Designing a minibinder against a bacterial hexapeptide repeat transferase

The target, a bacterial transferase hexapeptide repeat containing protein, or possibly one domain of it: MLLHSAIIIRFNRITQGLASRWRNFYYQMLGVKLHGYVWMRQIEITRNFQDIEIESNCALDQGVILLCSGEPLSHPKICIGSHTYINRNTFLDAIESLIIGNHCAIGPGCYITDHDHGLDPNLPPLAQPMVSKPTKIGNRVWIGANVTILKGVTIGSDTVVGAGSVVTKDLPERAIAVGVPAKVIKQRIYL

The starting design, a minibinder of 65 residues: SYNFVKNPPKGMRPFEIFLAMFAQQVLENGDIDKDETEVLLLLVKMFLTGDVGKYLIKKFEEKLA

Folding the sequences together gives this model.
Amino acid sequence: MLLHSAIIIRFNRITQGLASRWRNFYYQMLGVKLHGYVWMRQIEITRNFQDIEIESNCALDQGVILLCSGEPLSHPKICIGSHTYINRNTFLDAIESLIIGNHCAIGPGCYITDHDHGLDPNLPPLAQPMVSKPTKIGNRVWIGANVTILKGVTIGSDTVVGAGSVVTKDLPERAIAVGVPAKVIKQRIYL
Amino acid sequence: SYNFVKNPPKGMRPFEIFLAMFAQQVLENGDIDKDETEVLLLLVKMFLTGDVGKYLIKKFEEKLA
Repeated sequence: MLLHSAIIIRFNRITQGLASRWRNFYYQMLGVKLHGYVWMRQIEITRNFQDIEIESNCALDQGVILLCSGEPLSHPKICIGSHTYINRNTFLDAIESLIIGNHCAIGPGCYITDHDHGLDPNLPPLAQPMVSKPTKIGNRVWIGANVTILKGVTIGSDTVVGAGSVVTKDLPERAIAVGVPAKVIKQRIYL
Repeated sequence: SYNFVKNPPKGMRPFEIFLAMFAQQVLENGDIDKDETEVLLLLVKMFLTGDVGKYLIKKFEEKLA
């Protein structure tokens, strides 16, 4: 490695590290509940900061969106457990309760929600009421790239969801699920 | 830990208060590397004085030891 390249690389590491530290300070000042250091690239949180709680040792990659809407509740609407990685451009969209457990890896470009709009044929889409149901991802879950997880879904711990899947119903623990809609194709066995 | 939020020392400018609060949070969060520590130590030395500055300098120097 050339000497000036090493200096530039070191400078970039320092600035990226300090930017992540600044984002922790900035979002905590705005009301996000952080329980330790969260490695943050450039993410998006624009409102309702107090509805978000993140445990220690998480990483939020570039372009991750955490969006909370609706009336205040007695509990946070988005909860992210410790040691969980959320990859680029994944969108968590909550009005009631969206929980991701500990030690999860969430692939890039995912959409995870706890709500939907009504389907009354007499109303245009923007006039439809919202319908919510809590969504929960357990511990040690691996979600592939470009997965959609719809409202009210519970994904059991130690489950893997294949890339490109649409999860419309609960998935049990220790499963491998794929497809649109996602179906269990294999049970995981630990040695 | 030194509580800057509740009792900011008299005479600190807003920038100095924010720098002190930021530096304190970084210390509390832990896992700061040597290069980040050196940059923050330089900033604290340049902009903070008095007991707040002395405290933070000591803490960052301990991280480099």

The site is a helical stretch of the target running from R10 to M29, together with the loop around Y37. It mixes arginines with greasy and aromatic side chains. The binder faces it with two helices and the short loop that joins them. All structures and outcomes here are computed, and none has been checked by experiment.

1. Is the N29->L variant predicted to outperform the starting design at binding? Result: Yes, it outperforms. Position 29 lies at the end of the binder's first helix, where asparagine rests against the target's Y37. Leucine keeps that contact and also reaches target N24 and G36. A nonpolar side chain probably fills this corner more snugly, without the cost of burying an amide. The gain comes even though binder Q25 loses a hydrogen bond to the backbone of target F25, and binder L40 comes away from target L18. This variant becomes the current lead.

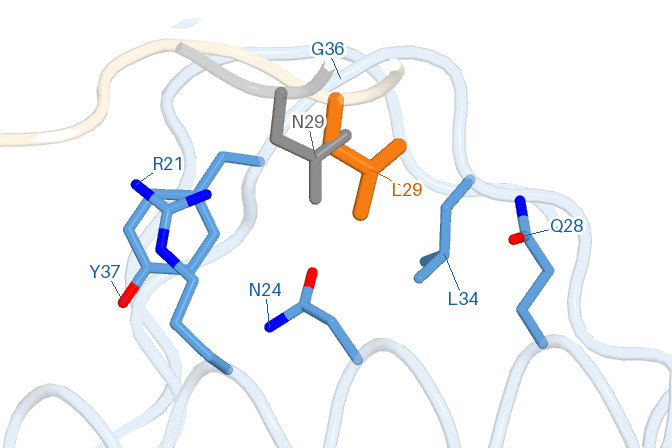
N29->L near target N24, G36 and Y37, with the old side chain in gray, the new one in orange and target residues in blue. Here and below, any dashes link polar atoms that lie close in one sampled model; the text counts only contacts that most of the models share.

2. In short, what is the expected effect of L29->E together with E36->P? Result: They are expected to diminish binding greatly. In the current lead, binder L29 sits against target N24, G36 and Y37, while binder E36, in the second helix, touches target L18 and forms a salt bridge with R21. The variant cannot be placed reliably on the target. Glutamate brings a charge to a spot that suits leucine, and proline removes a charge and may distort the helix. Either could be responsible, and neither is kept.

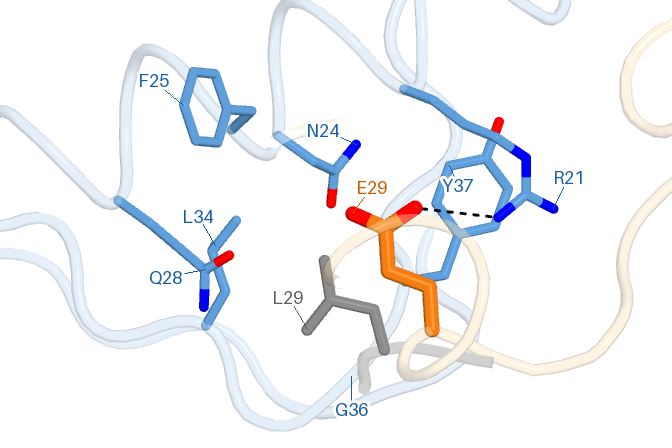
L29->E, with target N24, G36 and Y37 among the residues drawn.

3. Is D33->K a good idea or a bad idea for binding? Result: Neither, really, as predicted binding holds about steady. Binder D33, in the connecting loop, forms a salt bridge with target R13. Lysine finds no lasting partner, and the bridge from binder E36 to target R21 also disappears. These pairings seem to add little, perhaps because water competes for exposed charges. The current lead keeps D33.

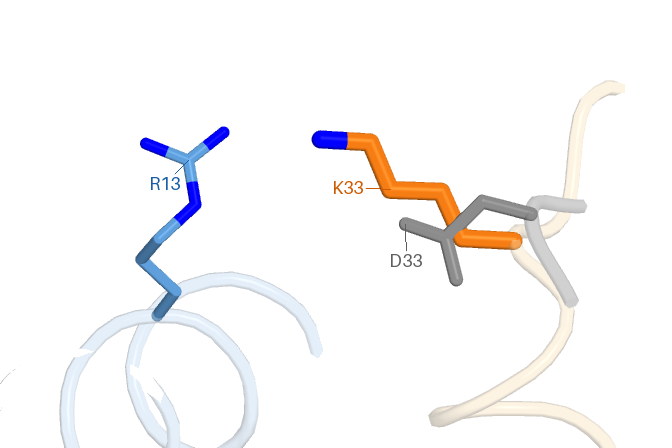
D33->K beside target R13.

4. Does a variant with F22->Y and D35->E clear the bar set by the current lead? Result: No, its predicted binding falls far short. Binder F22, in the first helix, nestles among target R21, W22 and F25. Binder D35, in the second, pairs with target R10 and R13 and touches I14. With both replaced, no dependable binding position emerges. Tyrosine may push a hydroxyl into a close-fitting, largely nonpolar space, while glutamate keeps the charge and extends its reach. This trial cannot separate their effects, and the pair is dropped.

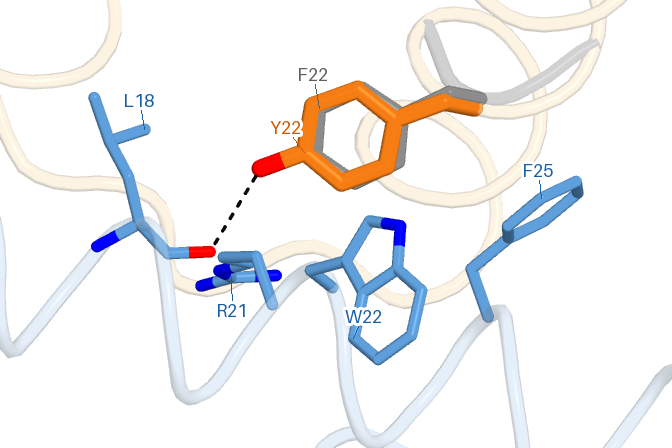
F22->Y among target L18, R21, W22 and F25.

5. Is F22->M a help, a hindrance or neither for binding the target? Result: A hindrance, according to the prediction. Methionine still touches target W22 and F25 but loses the contact that phenylalanine makes with R21. Binder Q25 regains its hydrogen bond to the backbone of target F25, which is not enough to compensate. A flexible chain probably covers this surface less well than a broad, flat ring. F22 stays.

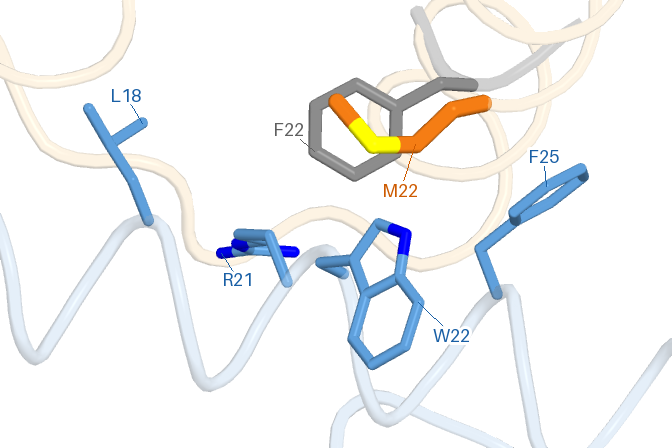
F22->M alongside target R21, W22 and F25.

6. What does V5->S do to binding? Result: It leaves predicted binding essentially unchanged. Position 5 is in a loop near the binder's N terminus, and neither valine nor serine makes a persistent contact with the target. Trading a small greasy side chain for a polar one understandably matters little away from the interface. The replacement is not carried forward.

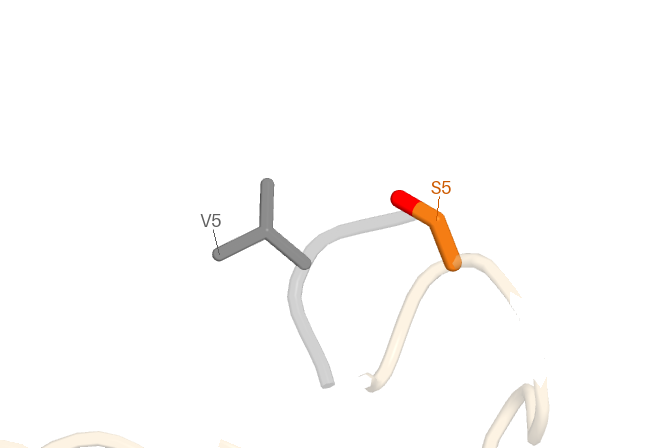
V5->S, with the old binder laid onto the new pose and no target residue near enough to draw.

7. Is the F22->I variant predicted to outperform the current lead? Result: No, it underperforms by a wide margin. Where phenylalanine fits against target R21, W22 and F25, isoleucine leaves the binder without a trustworthy pose. It is hydrophobic too, but it is shorter and branches close to the backbone, so shape appears to count here as well as greasiness. The current lead stands.

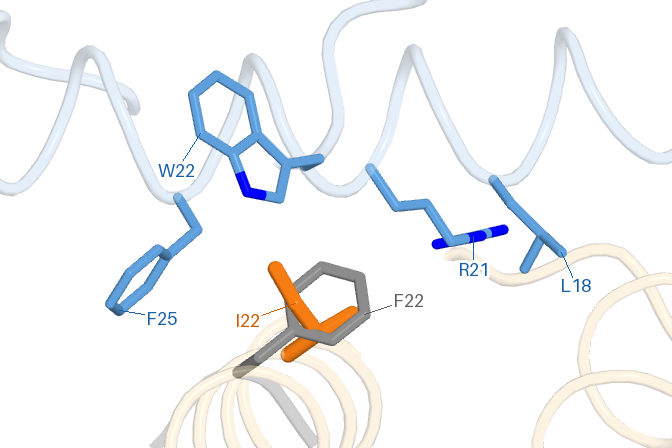
F22->I, shown with target L18, R21, W22 and F25.

8. What effect are Q25->M and D35->W expected to have together? Result: They are expected to diminish binding sharply. Binder Q25, in the first helix, lies against target N24 and F25 and hydrogen bonds to the backbone of N24 and to Q28. Methionine cannot stand in for that amide. Tryptophan at binder position 35 gives up the charge that pairs with target R10 and R13, and adds considerable bulk. The modelled complex becomes uncertain, and the blame cannot be divided between the replacements. Both are discarded.

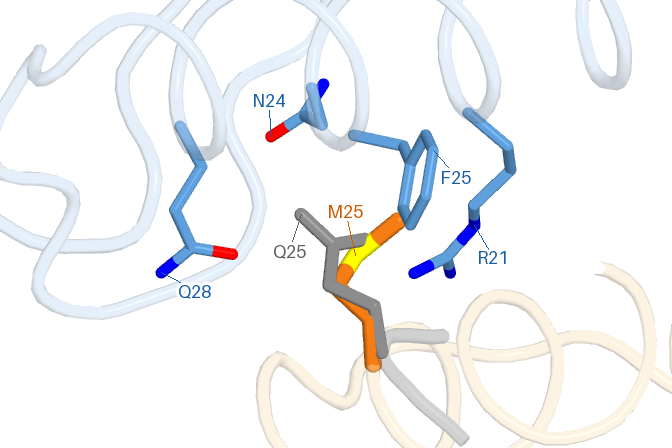
Q25->M near target N24, F25 and Q28.

9. Good idea or bad idea for binding: F22->L? Result: Bad idea, since predicted affinity drops steeply. Leucine holds on to target F25 but loses R21 and W22. Like methionine and isoleucine, it fails to replace phenylalanine, which suggests that the ring is needed to span the space between these target side chains. The current lead retains F22.

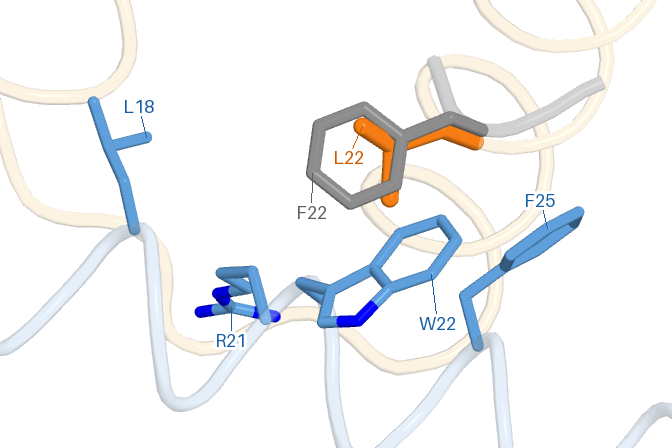
F22->L facing target R21, W22 and F25.

10. Is the F18->T variant at least as good as the current lead? Result: Yes, and it is predicted to surpass it. In the binder's first helix, a turn before F22, F18 touches only target F25. The smaller threonine touches both W22 and F25, and binder L40 regains its contact with target L18. One reading is that the bulky ring keeps the surfaces slightly apart, and that threonine lets them settle together. This variant, carrying T18 and L29, is now the current lead.

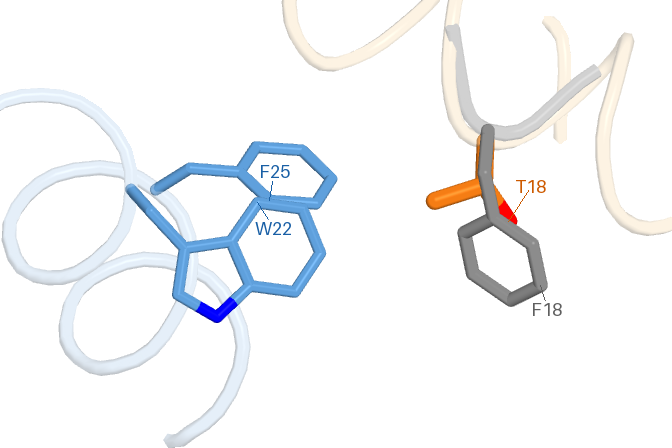
F18->T next to target W22 and F25.

11. What is the verdict on F22->G: help, hindrance or neither? Result: A major hindrance to predicted binding. Glycine removes the whole side chain that meets target R21, W22 and F25, and no convincing pose remains. It probably leaves a hole in the interface and may also loosen the binder's first helix. The benefit of a smaller residue at binder position 18 does not extend to position 22, so F22 is kept.

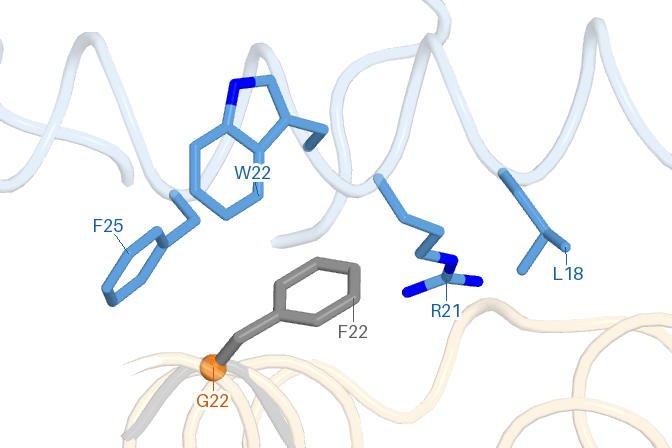
F22->G near target R21, W22 and F25, with the variant laid onto the earlier design's pose.

12. How does V39->Y affect binding? Result: It impairs predicted binding. Binder V39, in the second helix, leans on target L18, and tyrosine does the same without gaining another partner. The contacts alone do not explain the loss, though a large ring may sit awkwardly where a compact side chain suffices. The current lead keeps V39.

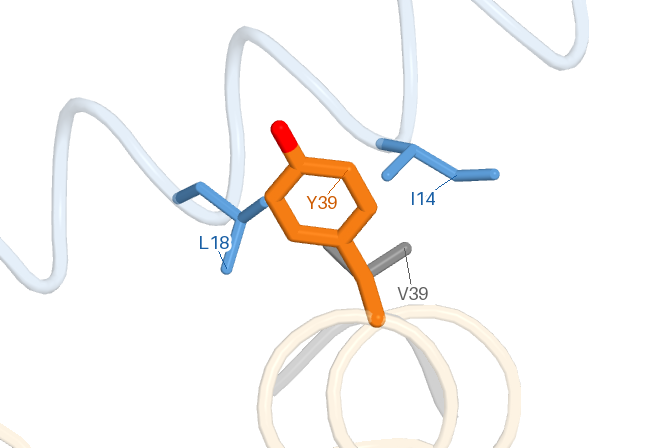
V39->Y beside target I14 and L18.

13. Does the E36->I variant outperform the current lead in predicted binding? Result: No, it underperforms badly. Binder E36 lies along target G17 and L18. Isoleucine keeps these contacts and adds I14, and binder L29 gains a backbone-to-backbone hydrogen bond with target Y37. However, binder T18 loses target W22, and binder L40 loses target L18. The branched side chain may shift how the binder sits, and it removes a negative charge from an arginine-rich neighbourhood. New contacts do not guarantee a better interface, and E36 stays.

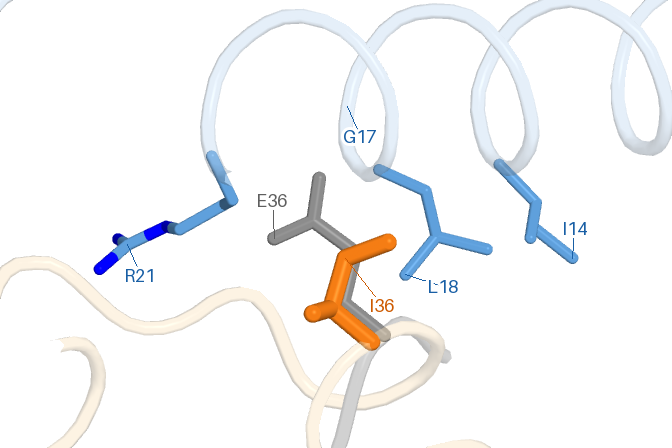
E36->I against target I14, G17 and L18.

14. Briefly, what is the expected effect of L29->F combined with D35->E? Result: They are expected to enhance binding. Phenylalanine keeps leucine's contacts with target N24, G36 and Y37 and extends to L34. Glutamate preserves the salt bridges to target R10 and R13 and the contact with I14, and now also lies against R10. Binder Q25 recovers its hydrogen bond to the backbone of target F25. Both larger side chains plausibly improve the fit, but neither is tested alone, so the credit goes to the pair. That E35 is accommodated here points to Y22 as the likelier problem in trial 4. Both replacements enter the current lead.

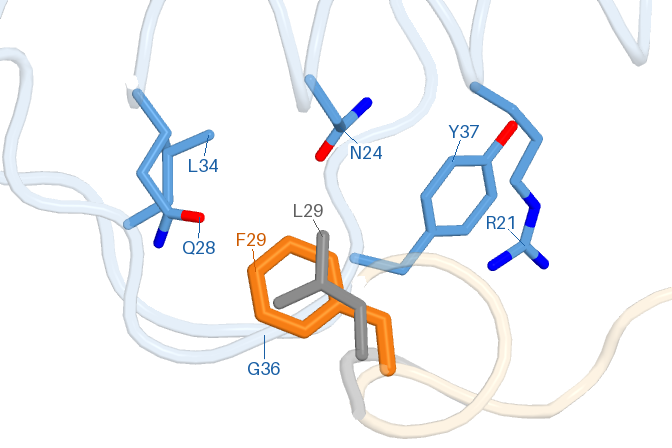
L29->F with target N24, L34, G36 and Y37.

15. Is E36->D a good idea or a bad one? Result: A bad one, with a large fall in predicted affinity. In the current lead, binder E36 stretches across target I14, G17 and L18. Aspartate has the same charge but is one carbon shorter, and the variant has no reliable placement on the target. Taken with the isoleucine result, this suggests that the position needs glutamate's long, unbranched shape, and that charge alone is insufficient. E36 is retained.

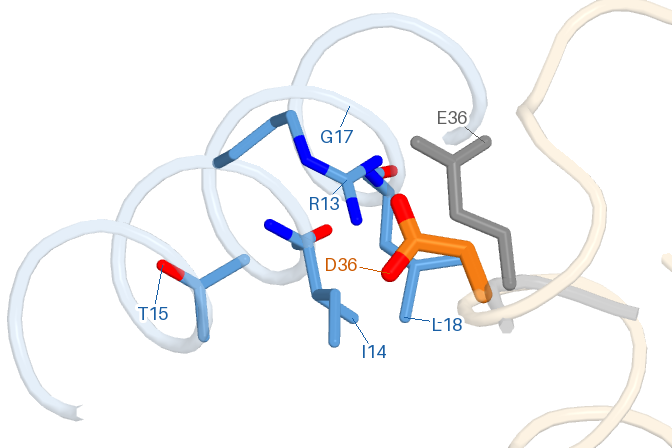
E36->D near target I14, G17 and L18, with the variant laid onto the earlier design's pose.

16. Does a variant with D33->E and E35->I at least match the current lead? Result: No, it falls short in predicted binding. Glutamate at binder position 33 fails to maintain aspartate's salt bridge with target R13. Isoleucine at position 35 keeps only the contact with target I14, giving up R10 and R13. Since losing the D33 bridge costs little in trial 3, position 35 is the likelier cause, although this trial does not isolate it. Neither replacement is kept.

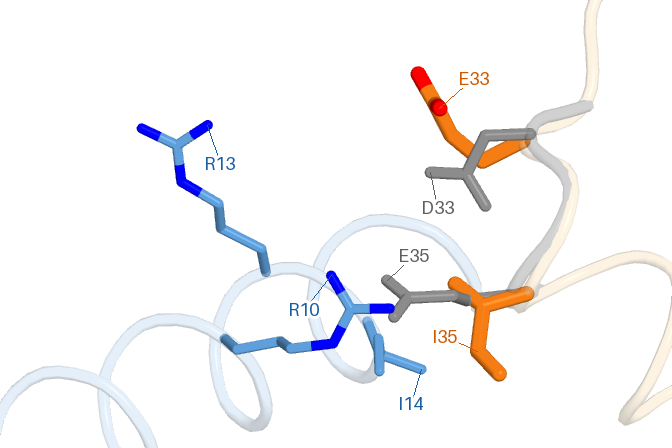
E35->I and D33->E, shown with target R10, R13 and I14.

The best design overall comes from trial 14 and differs from the start by F18->T, N29->F and D35->E. It is predicted to bind far better than the starting design, and its interface is modelled with confidence.

Its sequence is: SYNFVKNPPKGMRPFEITLAMFAQQVLEFGDIDKEETEVLLLLVKMFLTGDVGKYLIKKFEEKLA

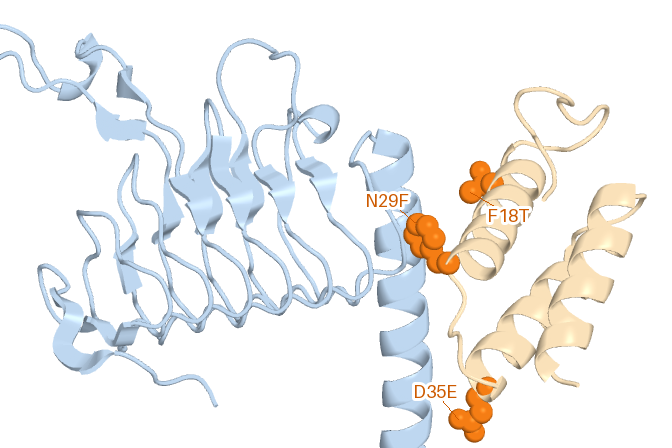
The whole final complex, with the target in pale blue, the binder in pale orange and the side chains that differ from the start as orange spheres.

What does this target want from a binder? On the binder's first helix, the predictions favor phenylalanine at position 22, set among target R21, W22 and F25, with the smaller threonine nearby at 18. They favor a sizeable hydrophobic residue at 29, against the target's loop from L34 to Y37. Binder Q25 supplies hydrogen bonds to target N24, F25 and Q28, though it is never replaced alone. Binder M21 and V26 add packing, and the backbone of binder G30 and D31 hydrogen bonds to target R21, but these positions are untested.

On the second helix, the predictions favor an acidic residue at 35 facing target R10 and R13, glutamate at 36 lying over target I14, G17 and L18, and compact valine at 39, which joins binder L40 against target L18. Binder positions 5 and 33 appear more forgiving. The predictions argue against aliphatic residues or glycine at 22, a shorter or branched side chain at 36, and tyrosine at 39. With less certainty, because the evidence comes from paired replacements, they also disfavor tyrosine at 22, a negative charge at 29, proline at 36 and loss of the acid at 35.